Scientist: What is the target?

Colleague: A putative Se/S carrier protein-like domain-containing protein from Carnobacteriaceae, possibly just one domain of it.

Scientist: The target sequence is MINRQHYGILVFESSSAASQAEIKMTEKNWSCRLIPIPEQLSAGCGLVLQLSVGDLKEIKTFITKEAISCDGIYEVKVSKERKKTVSPWKQ
The starting binder, a nanobody, is QVQLVESGGGLVQAEGSLRLSCLVSGDVDFSFATGWYRQAPGKQREFVARIDFTGKIEYADSVRGRFTISKDNSKKTLYLQMGSLQPEDTAVYYCRLRFLRDYWGQGTQVTVSS

Structure prediction before any mutation:
């Protein structure tokens, strides 16, 4: 279950790469879903993979081991006013 | 202020070599994806090489085996070693850092004469 006010995202080179990663994360039983890239990260369109912040450390180990291409990992916090703040994920 | 500055371009004969550098200044996490792109006159900017968040390296098919991307995290510098250069490699080469947003350098001209 993913917290809608505080979640992680993995950014990929393409929406196709994001979709392939979603399949692999689902096979490992991580809660995940594809969402539009936040405007704070890109003026363009595209998809990123939303995940729980608590899973990110394990997920980073997994993508490194499996050589799954990834351009970056971020945290997203959503205020009561629905304002999103996007920051680099720190472990 | 994040800034990317390319250097190392120039005029070189076919079959020659060049080494491009991209110095990144500012408060960045250099583990995030970075790479090289190029744009020839009248053509769209195209991918050349990149290093992703996990350290995985990828090349365009047209440069595989001839170009080598690398980086020095302590110097915050991205490199592109270009060998066996051909006239088709003539372009402005740009470095890119994908950290919070896309940052691009100003570009460095590479011209390969026959």
Where does it sit?

Colleague: Along the target's C70 to Y74 strand, with a helix and several loops nearby. Numbering runs sequentially along each chain, without an antibody scheme. Every structure and outcome here comes from computational prediction, not measurement.

Scientist: Take binder substitution R101Y. Is its predicted effect on affinity enhancing, neutral or detrimental?

Colleague: Neutral. R101 in CDR3 only grazes target L41, and tyrosine only grazes Q40 and L41. The position seems too peripheral for the ring to add much, so the starting design remains the current lead.

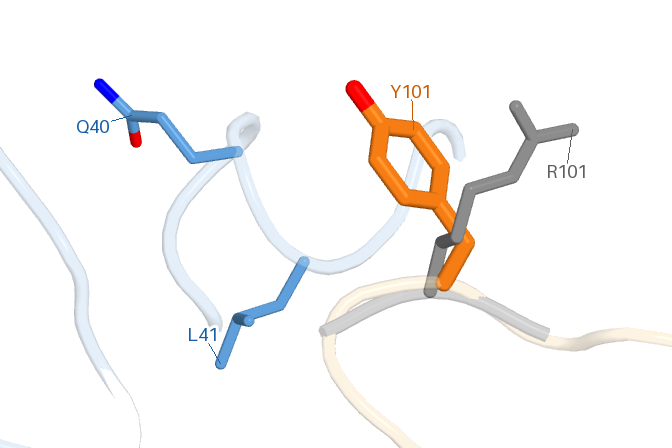
R101Y near target Q40 and L41, with the old side chain in gray, the new one in orange and target residues in blue. The close-ups each come from a single predicted structure, whose polar contacts are dashed; some don't hold up in repeat predictions, and the text doesn't count them.

Scientist: Tell me what D52T+L100G does to predicted affinity.

Colleague: Lowers it. In CDR2, D52 hydrogen-bonds to target S69 and the C70 backbone, whereas threonine just rests against S69. In CDR3, glycine keeps the backbone hydrogen bond to target Y74 but gives up leucine's side-chain contact with Y74, S87 and P88. Either substitution could be responsible, and neither is kept.

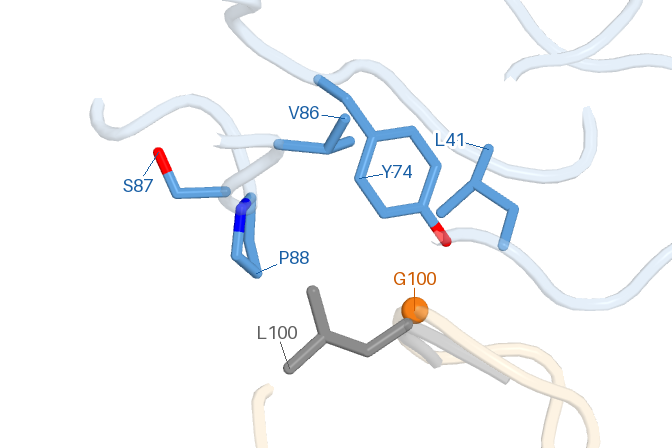
L100G with target L41, Y74, V86, S87 and P88.

Scientist: Is the D52P mutant expected to be a poorer binder than the current lead?

Colleague: No, a better one, and it takes over. Proline loses the aspartate's hydrogen bonds and hardly meets the target, but binder T54 now hydrogen-bonds to the target backbone at I68 and C70. Proline restricts the backbone, so it may hold CDR2 in a shape that lets its neighbor make those bonds.

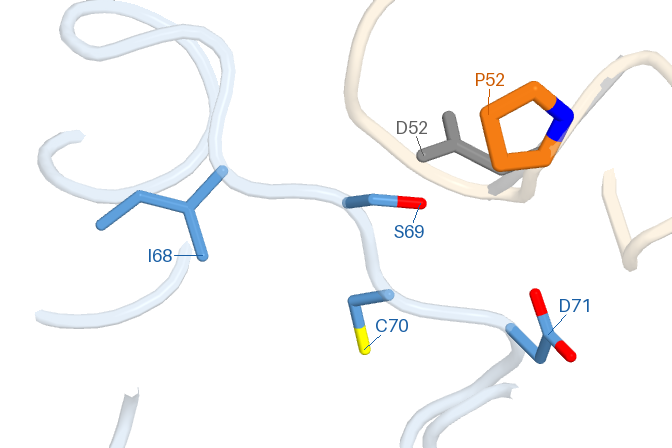
D52P beside target I68, S69, C70 and D71.

Scientist: Briefly: R50K+R98Y and predicted binding?

Colleague: Impairs it, so we keep the current lead. R50 in CDR2 forms salt bridges with target E13 and D71, and lysine retains only D71. R98 in CDR3 pairs with D71 and hydrogen-bonds to the target's F12 backbone, while tyrosine just brushes D71 and Y74. This acidic patch loses partners with little in return, a plausible cause that I can't assign to either substitution alone.

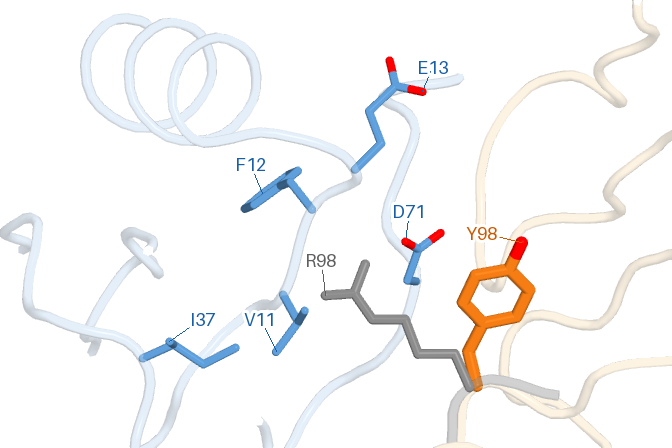
R98Y with target V11, F12, E13, I37 and D71.

Scientist: Does the F99V mutant bind less well in the model?

Colleague: Yes, far less well, and it is dropped. The F99 ring in CDR3 lies against target P88, and valine loses that contact. The backbone hydrogen bond to target Y74 also moves from binder L100 to V99. Aromatic rings stack well on proline, and without this one the loop apparently slips out of position.

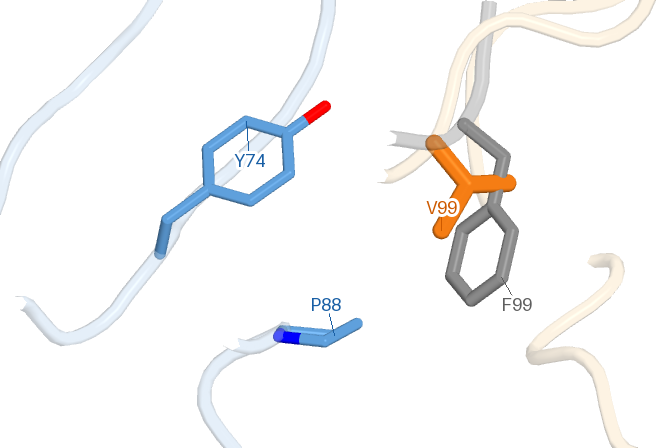
F99V beside target Y74 and P88.

Scientist: Relative to the current lead, would K56F+R98K be expected to raise or lower binding?

Colleague: Neither, most likely, so the lead stands. At CDR2 position 56, phenylalanine touches target A67 as lysine did. K98 loses arginine's hydrogen bond to the target's F12 backbone, but keeps the D71 salt bridge and adds one to E13. That looks like an even trade, though the two substitutions could also be offsetting each other.

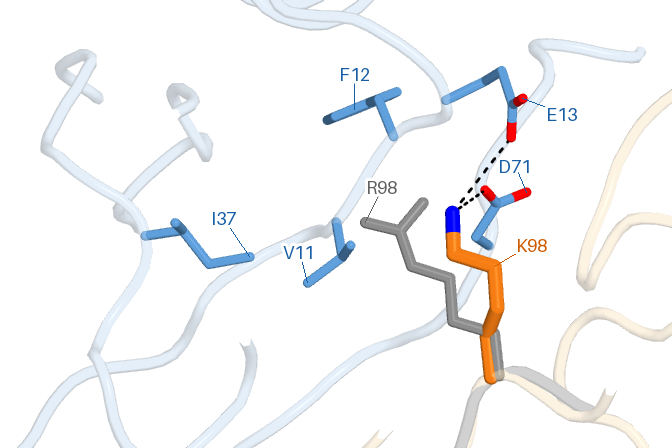
R98K with target V11, F12, E13, I37 and D71.

Scientist: How would you classify the predicted effect of R101I?

Colleague: Neutral, and it isn't adopted. Isoleucine skims target Q40 and L41, much as tyrosine did. Charged, aromatic and aliphatic side chains all fare alike here, which suggests the target makes little use of this one.

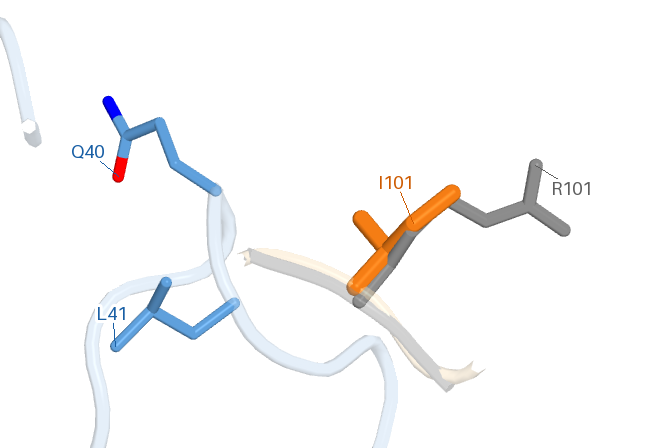
R101I near target Q40 and L41.

Scientist: What does F53M do to computed affinity?

Colleague: Raises it, and M53 joins P52 in the current lead. This CDR2 residue keeps its backbone hydrogen bond with target C70 and still lies against D71, G72 and I73, though it loses phenylalanine's close fit against K60 and C70. The contacts don't explain the gain. Perhaps a slim, flexible side chain settles between the target's helix and strand more easily than a rigid ring.

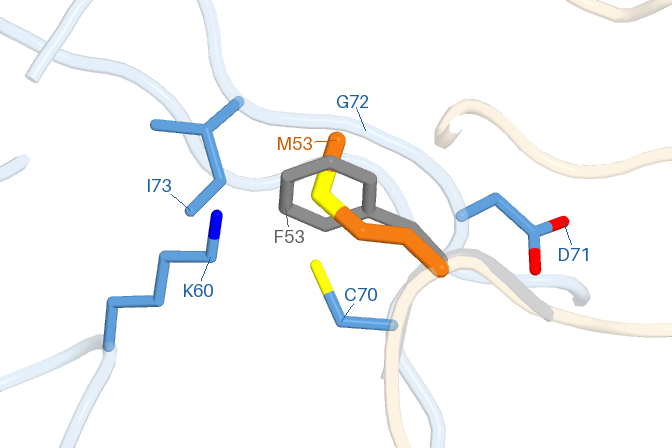
F53M with target K60, C70, D71, G72 and I73.

Scientist: Is L100F predicted to make a poorer binder?

Colleague: No, an equivalent one, so leucine stays. Phenylalanine keeps the contacts with target Y74, S87 and P88, reaches L41 and V86 as well, and adds a backbone hydrogen bond with S42. Meanwhile binder R98 loses its bond to the target's F12 backbone, which may cancel the benefit.

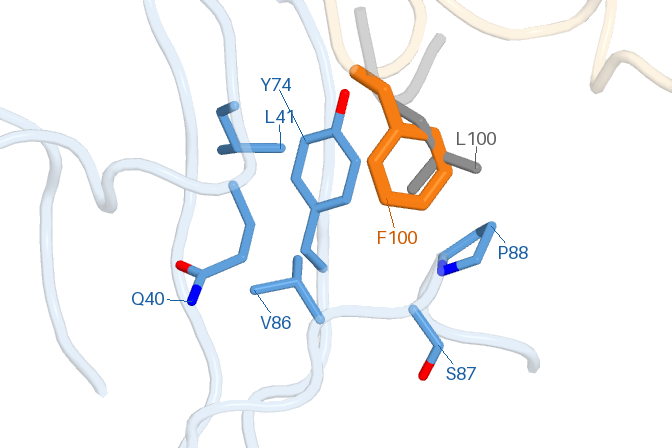
L100F with target Q40, L41, Y74, V86, S87 and P88.

Scientist: And F32Y, in brief?

Colleague: No real effect on predicted binding, and the current lead is unchanged. F32 in CDR1 covers target G72, Y74 and P88. Tyrosine gains a hydrogen bond to the I73 backbone but lets go of P88, apparently exchanging a nonpolar contact for a polar one of similar worth.

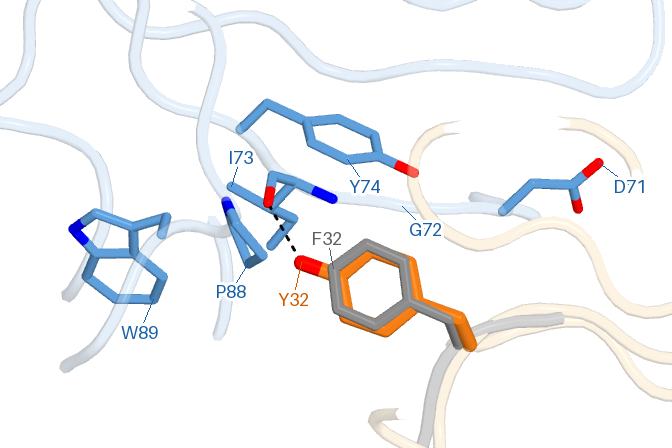
F32Y with target D71, G72, I73, Y74, P88 and W89.

Scientist: Would the T54Y+G55Y mutant bind less well than the current lead?

Colleague: Yes, far less well by prediction, so it is discarded. Y54 spreads over target K60, I63, C70 and I73, and Y55 leans on A67, I68 and S69, which glycine hardly reached. But threonine's side-chain hydrogen bonds to the target's I68 and C70 backbone disappear, and binder M53 loses target I73. Two large rings probably crowd this CDR2 turn, though their shares can't be separated here.

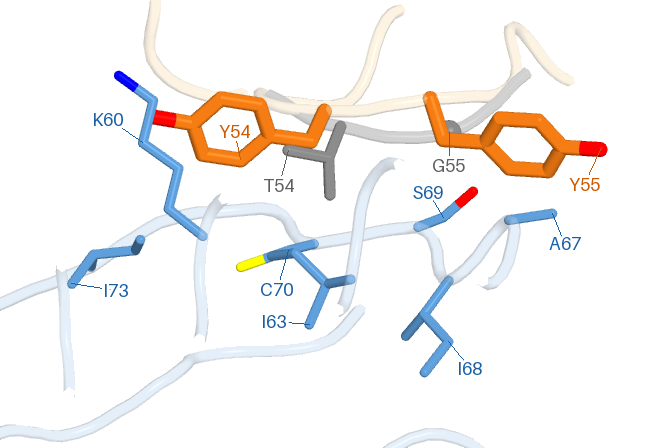
T54Y+G55Y with target K60, I63, A67, I68, S69, C70 and I73.

Scientist: Should we expect R98N+L100F to raise or lower binding?

Colleague: Raise it, most likely, and both enter the current lead. N98 gives up arginine's links to target D71 and F12, instead hydrogen-bonding to the S42 backbone and touching A43. F100 again reaches target L41 and V86 and bonds to the S42 backbone. Binder D29 gains a salt bridge with target K90, and binder R96 replaces R50 as the salt-bridge partner of E13.

Scientist: Can you tell which substitution matters?

Colleague: Only partly. L100F alone made no difference, so R98N tips the balance when F100 is present. The two may cooperate in holding the target's S42 loop, but there is no mutant with R98N alone.

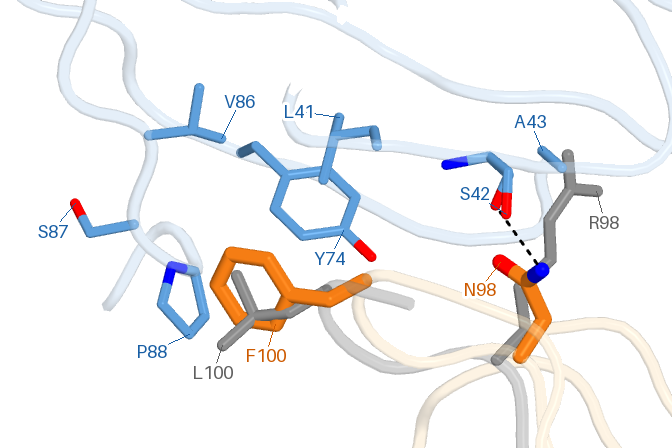
R98N+L100F with target L41, S42, A43, Y74, V86, S87 and P88.

Scientist: Is G55A enhancing, neutral or detrimental in the model?

Colleague: Detrimental, so glycine stays. Alanine makes firmer contact with target A67 and I68, and binder E58 gains a hydrogen bond to target S69, while binder N98 loses A43. Those changes don't readily explain the drop. Glycine can adopt backbone angles that other residues resist, and this turn may need them.

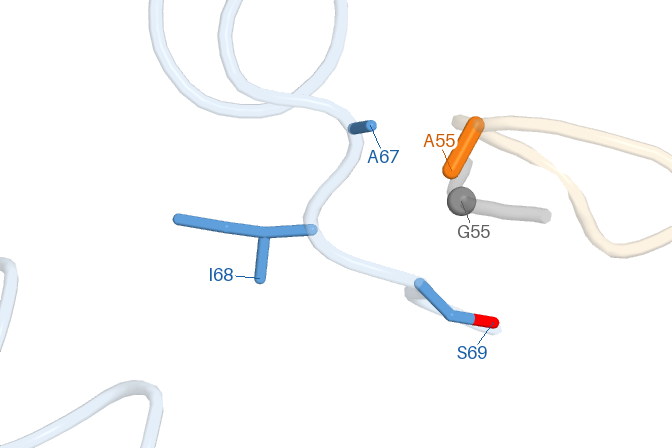
G55A beside target A67, I68 and S69.

Scientist: Tell me how F100I changes predicted affinity.

Colleague: It lowers it, and we keep phenylalanine. Isoleucine preserves the backbone hydrogen bonds with target S42 and Y74, but of the surface the ring covered, it holds only P88. The bond from binder N98 to target S42 and the bridge from binder D29 to target K90 also go. A shorter, branched side chain seems unable to span this patch.

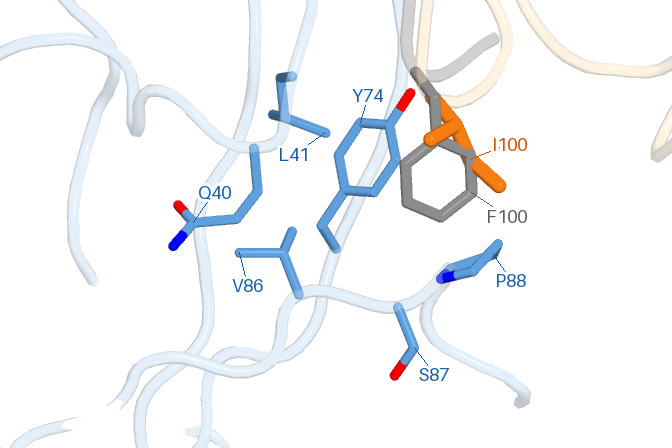
F100I with target Q40, L41, Y74, V86, S87 and P88.

Scientist: Is G55Y by itself a poorer binder than the current lead?

Colleague: Yes, it is predicted to be poorer and isn't kept. Tyrosine lies against target E66, A67 and I68, while binder T54 loses K60 and moves onto C70. Both a small and a large side chain add contact here yet do worse, which supports the idea that the turn depends on glycine.

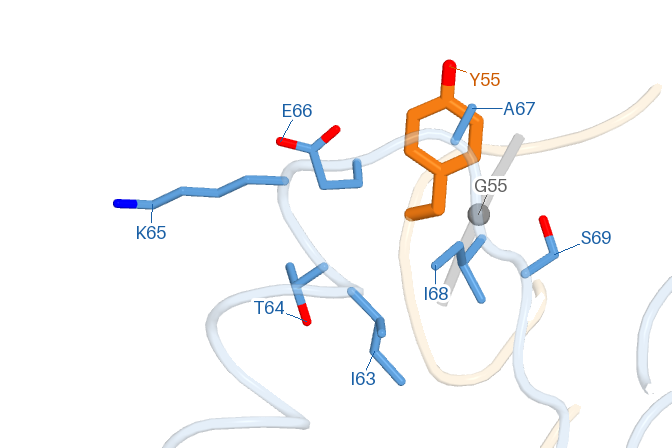
G55Y beside target residues I63 through S69.

Scientist: Briefly, F100L+R101L and modelled binding?

Colleague: Impairs it, so the current lead holds. L100 keeps target Y74, S87 and P88 but loses L41, V86 and the backbone bond with S42. Binder N98 loses S42 too, and binder D29 loses K90. Position 101 stays at the fringe, now near target Q40 and L41 instead of S42. Since it tolerated earlier substitutions, I suspect the missing ring, although this mutant doesn't isolate it.

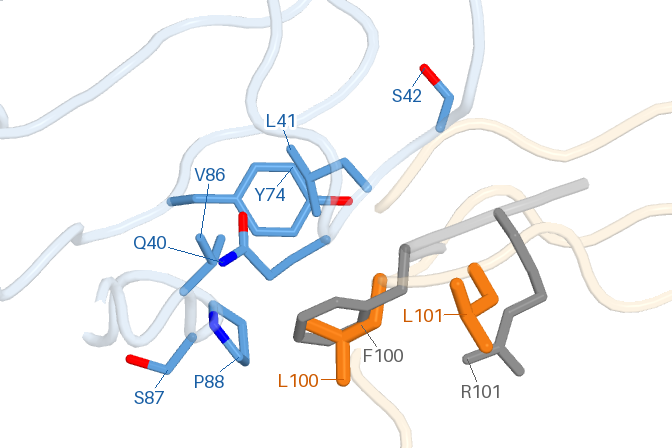
F100L+R101L with target Q40, L41, S42, Y74, V86, S87 and P88.

Scientist: Is the M53W mutant computed to bind less well?

Colleague: Yes, less well, and methionine stays. Tryptophan adds contact with target I63 and C70, but neighboring binder T54 loses K60, T64 and its side-chain hydrogen bond to the C70 backbone. The ring seems to take space that threonine needs. Methionine has now outdone both aromatic residues at this position.

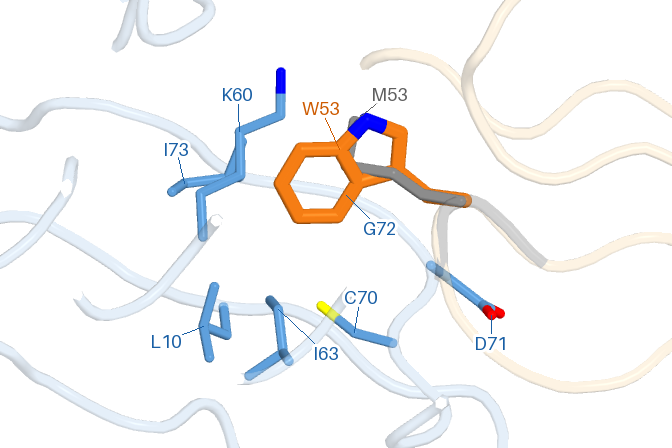
M53W with target L10, K60, I63, C70, D71, G72 and I73.

Scientist: Would F100G be expected to raise or lower binding?

Colleague: Lower it, most likely, so it is set aside. Only the backbone hydrogen bond to target Y74 survives at this position. As with isoleucine and leucine, binder N98 loses target S42 and binder D29 loses K90, and the return of R50's salt bridge to E13 doesn't make up for it. The ring appears to support its neighbors as well as covering the target.

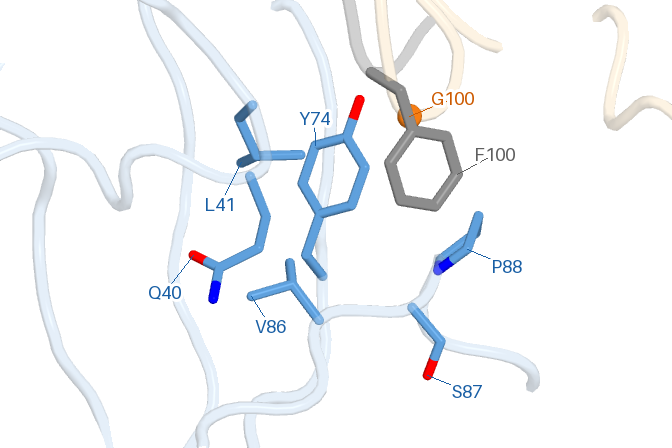
F100G with target Q40, L41, Y74, V86, S87 and P88.

Scientist: How does F99Y classify for predicted affinity?

Colleague: Neutral, so phenylalanine remains. Tyrosine rests on target P88 in the same way, and its hydroxyl finds no new partner. Set beside the large loss with valine, this suggests the ring is what matters.

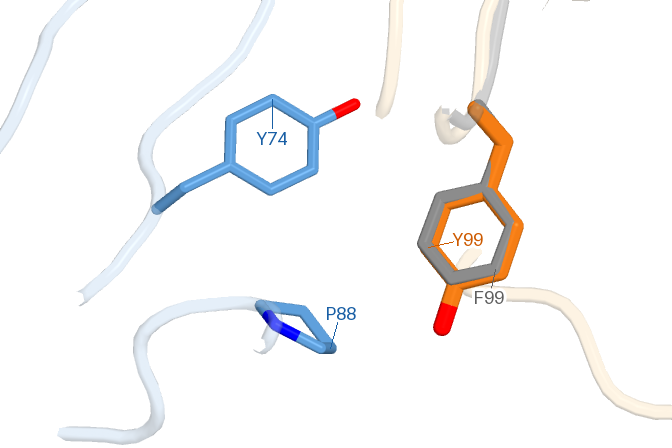
F99Y beside target Y74 and P88.

Scientist: Which design is best overall?

Colleague: The one carrying D52P+F53M+R98N+L100F. It is predicted to bind far better than the starting nanobody, and its interface is modelled with confidence.
Its sequence is QVQLVESGGGLVQAEGSLRLSCLVSGDVDFSFATGWYRQAPGKQREFVARIPMTGKIEYADSVRGRFTISKDNSKKTLYLQMGSLQPEDTAVYYCRLNFFRDYWGQGTQVTVSS

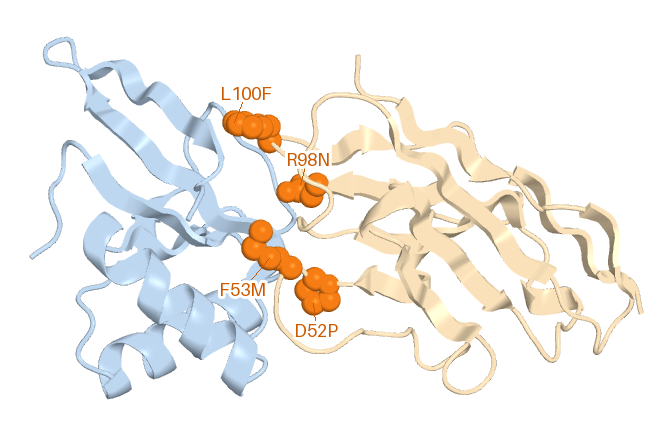
The whole final complex, with the target in pale blue, the binder in pale orange and the side chains that differ from the start as orange spheres.

Scientist: So what does this target want from a binder?

Colleague: The predictions favor backbone pairing along its strand: binder A33 with target D71, M53 and T54 with C70, and F100 with Y74. In CDR2 they favor proline at 52, flexible methionine at 53, a small hydrogen-bonding threonine at 54 and glycine at 55.

Around target Y74 and P88 they favor aromatic rings. Phenylalanine or tyrosine serves at binder positions 32 and 99, and phenylalanine at 100 works best alongside asparagine at 98, both engaging the target's S42 loop. Binder R50, R96 and D29 supply complementary charges for target D71, E13 and K90, respectively, while position 101 appears permissive.

The predictions argue against bulky rings at 53 to 55, even a small side chain at 55, losing the ring at 99, and shrinking 100 once N98 is present. Extra contact alone is a poor guide, especially when it costs a neighbor its hydrogen bonds.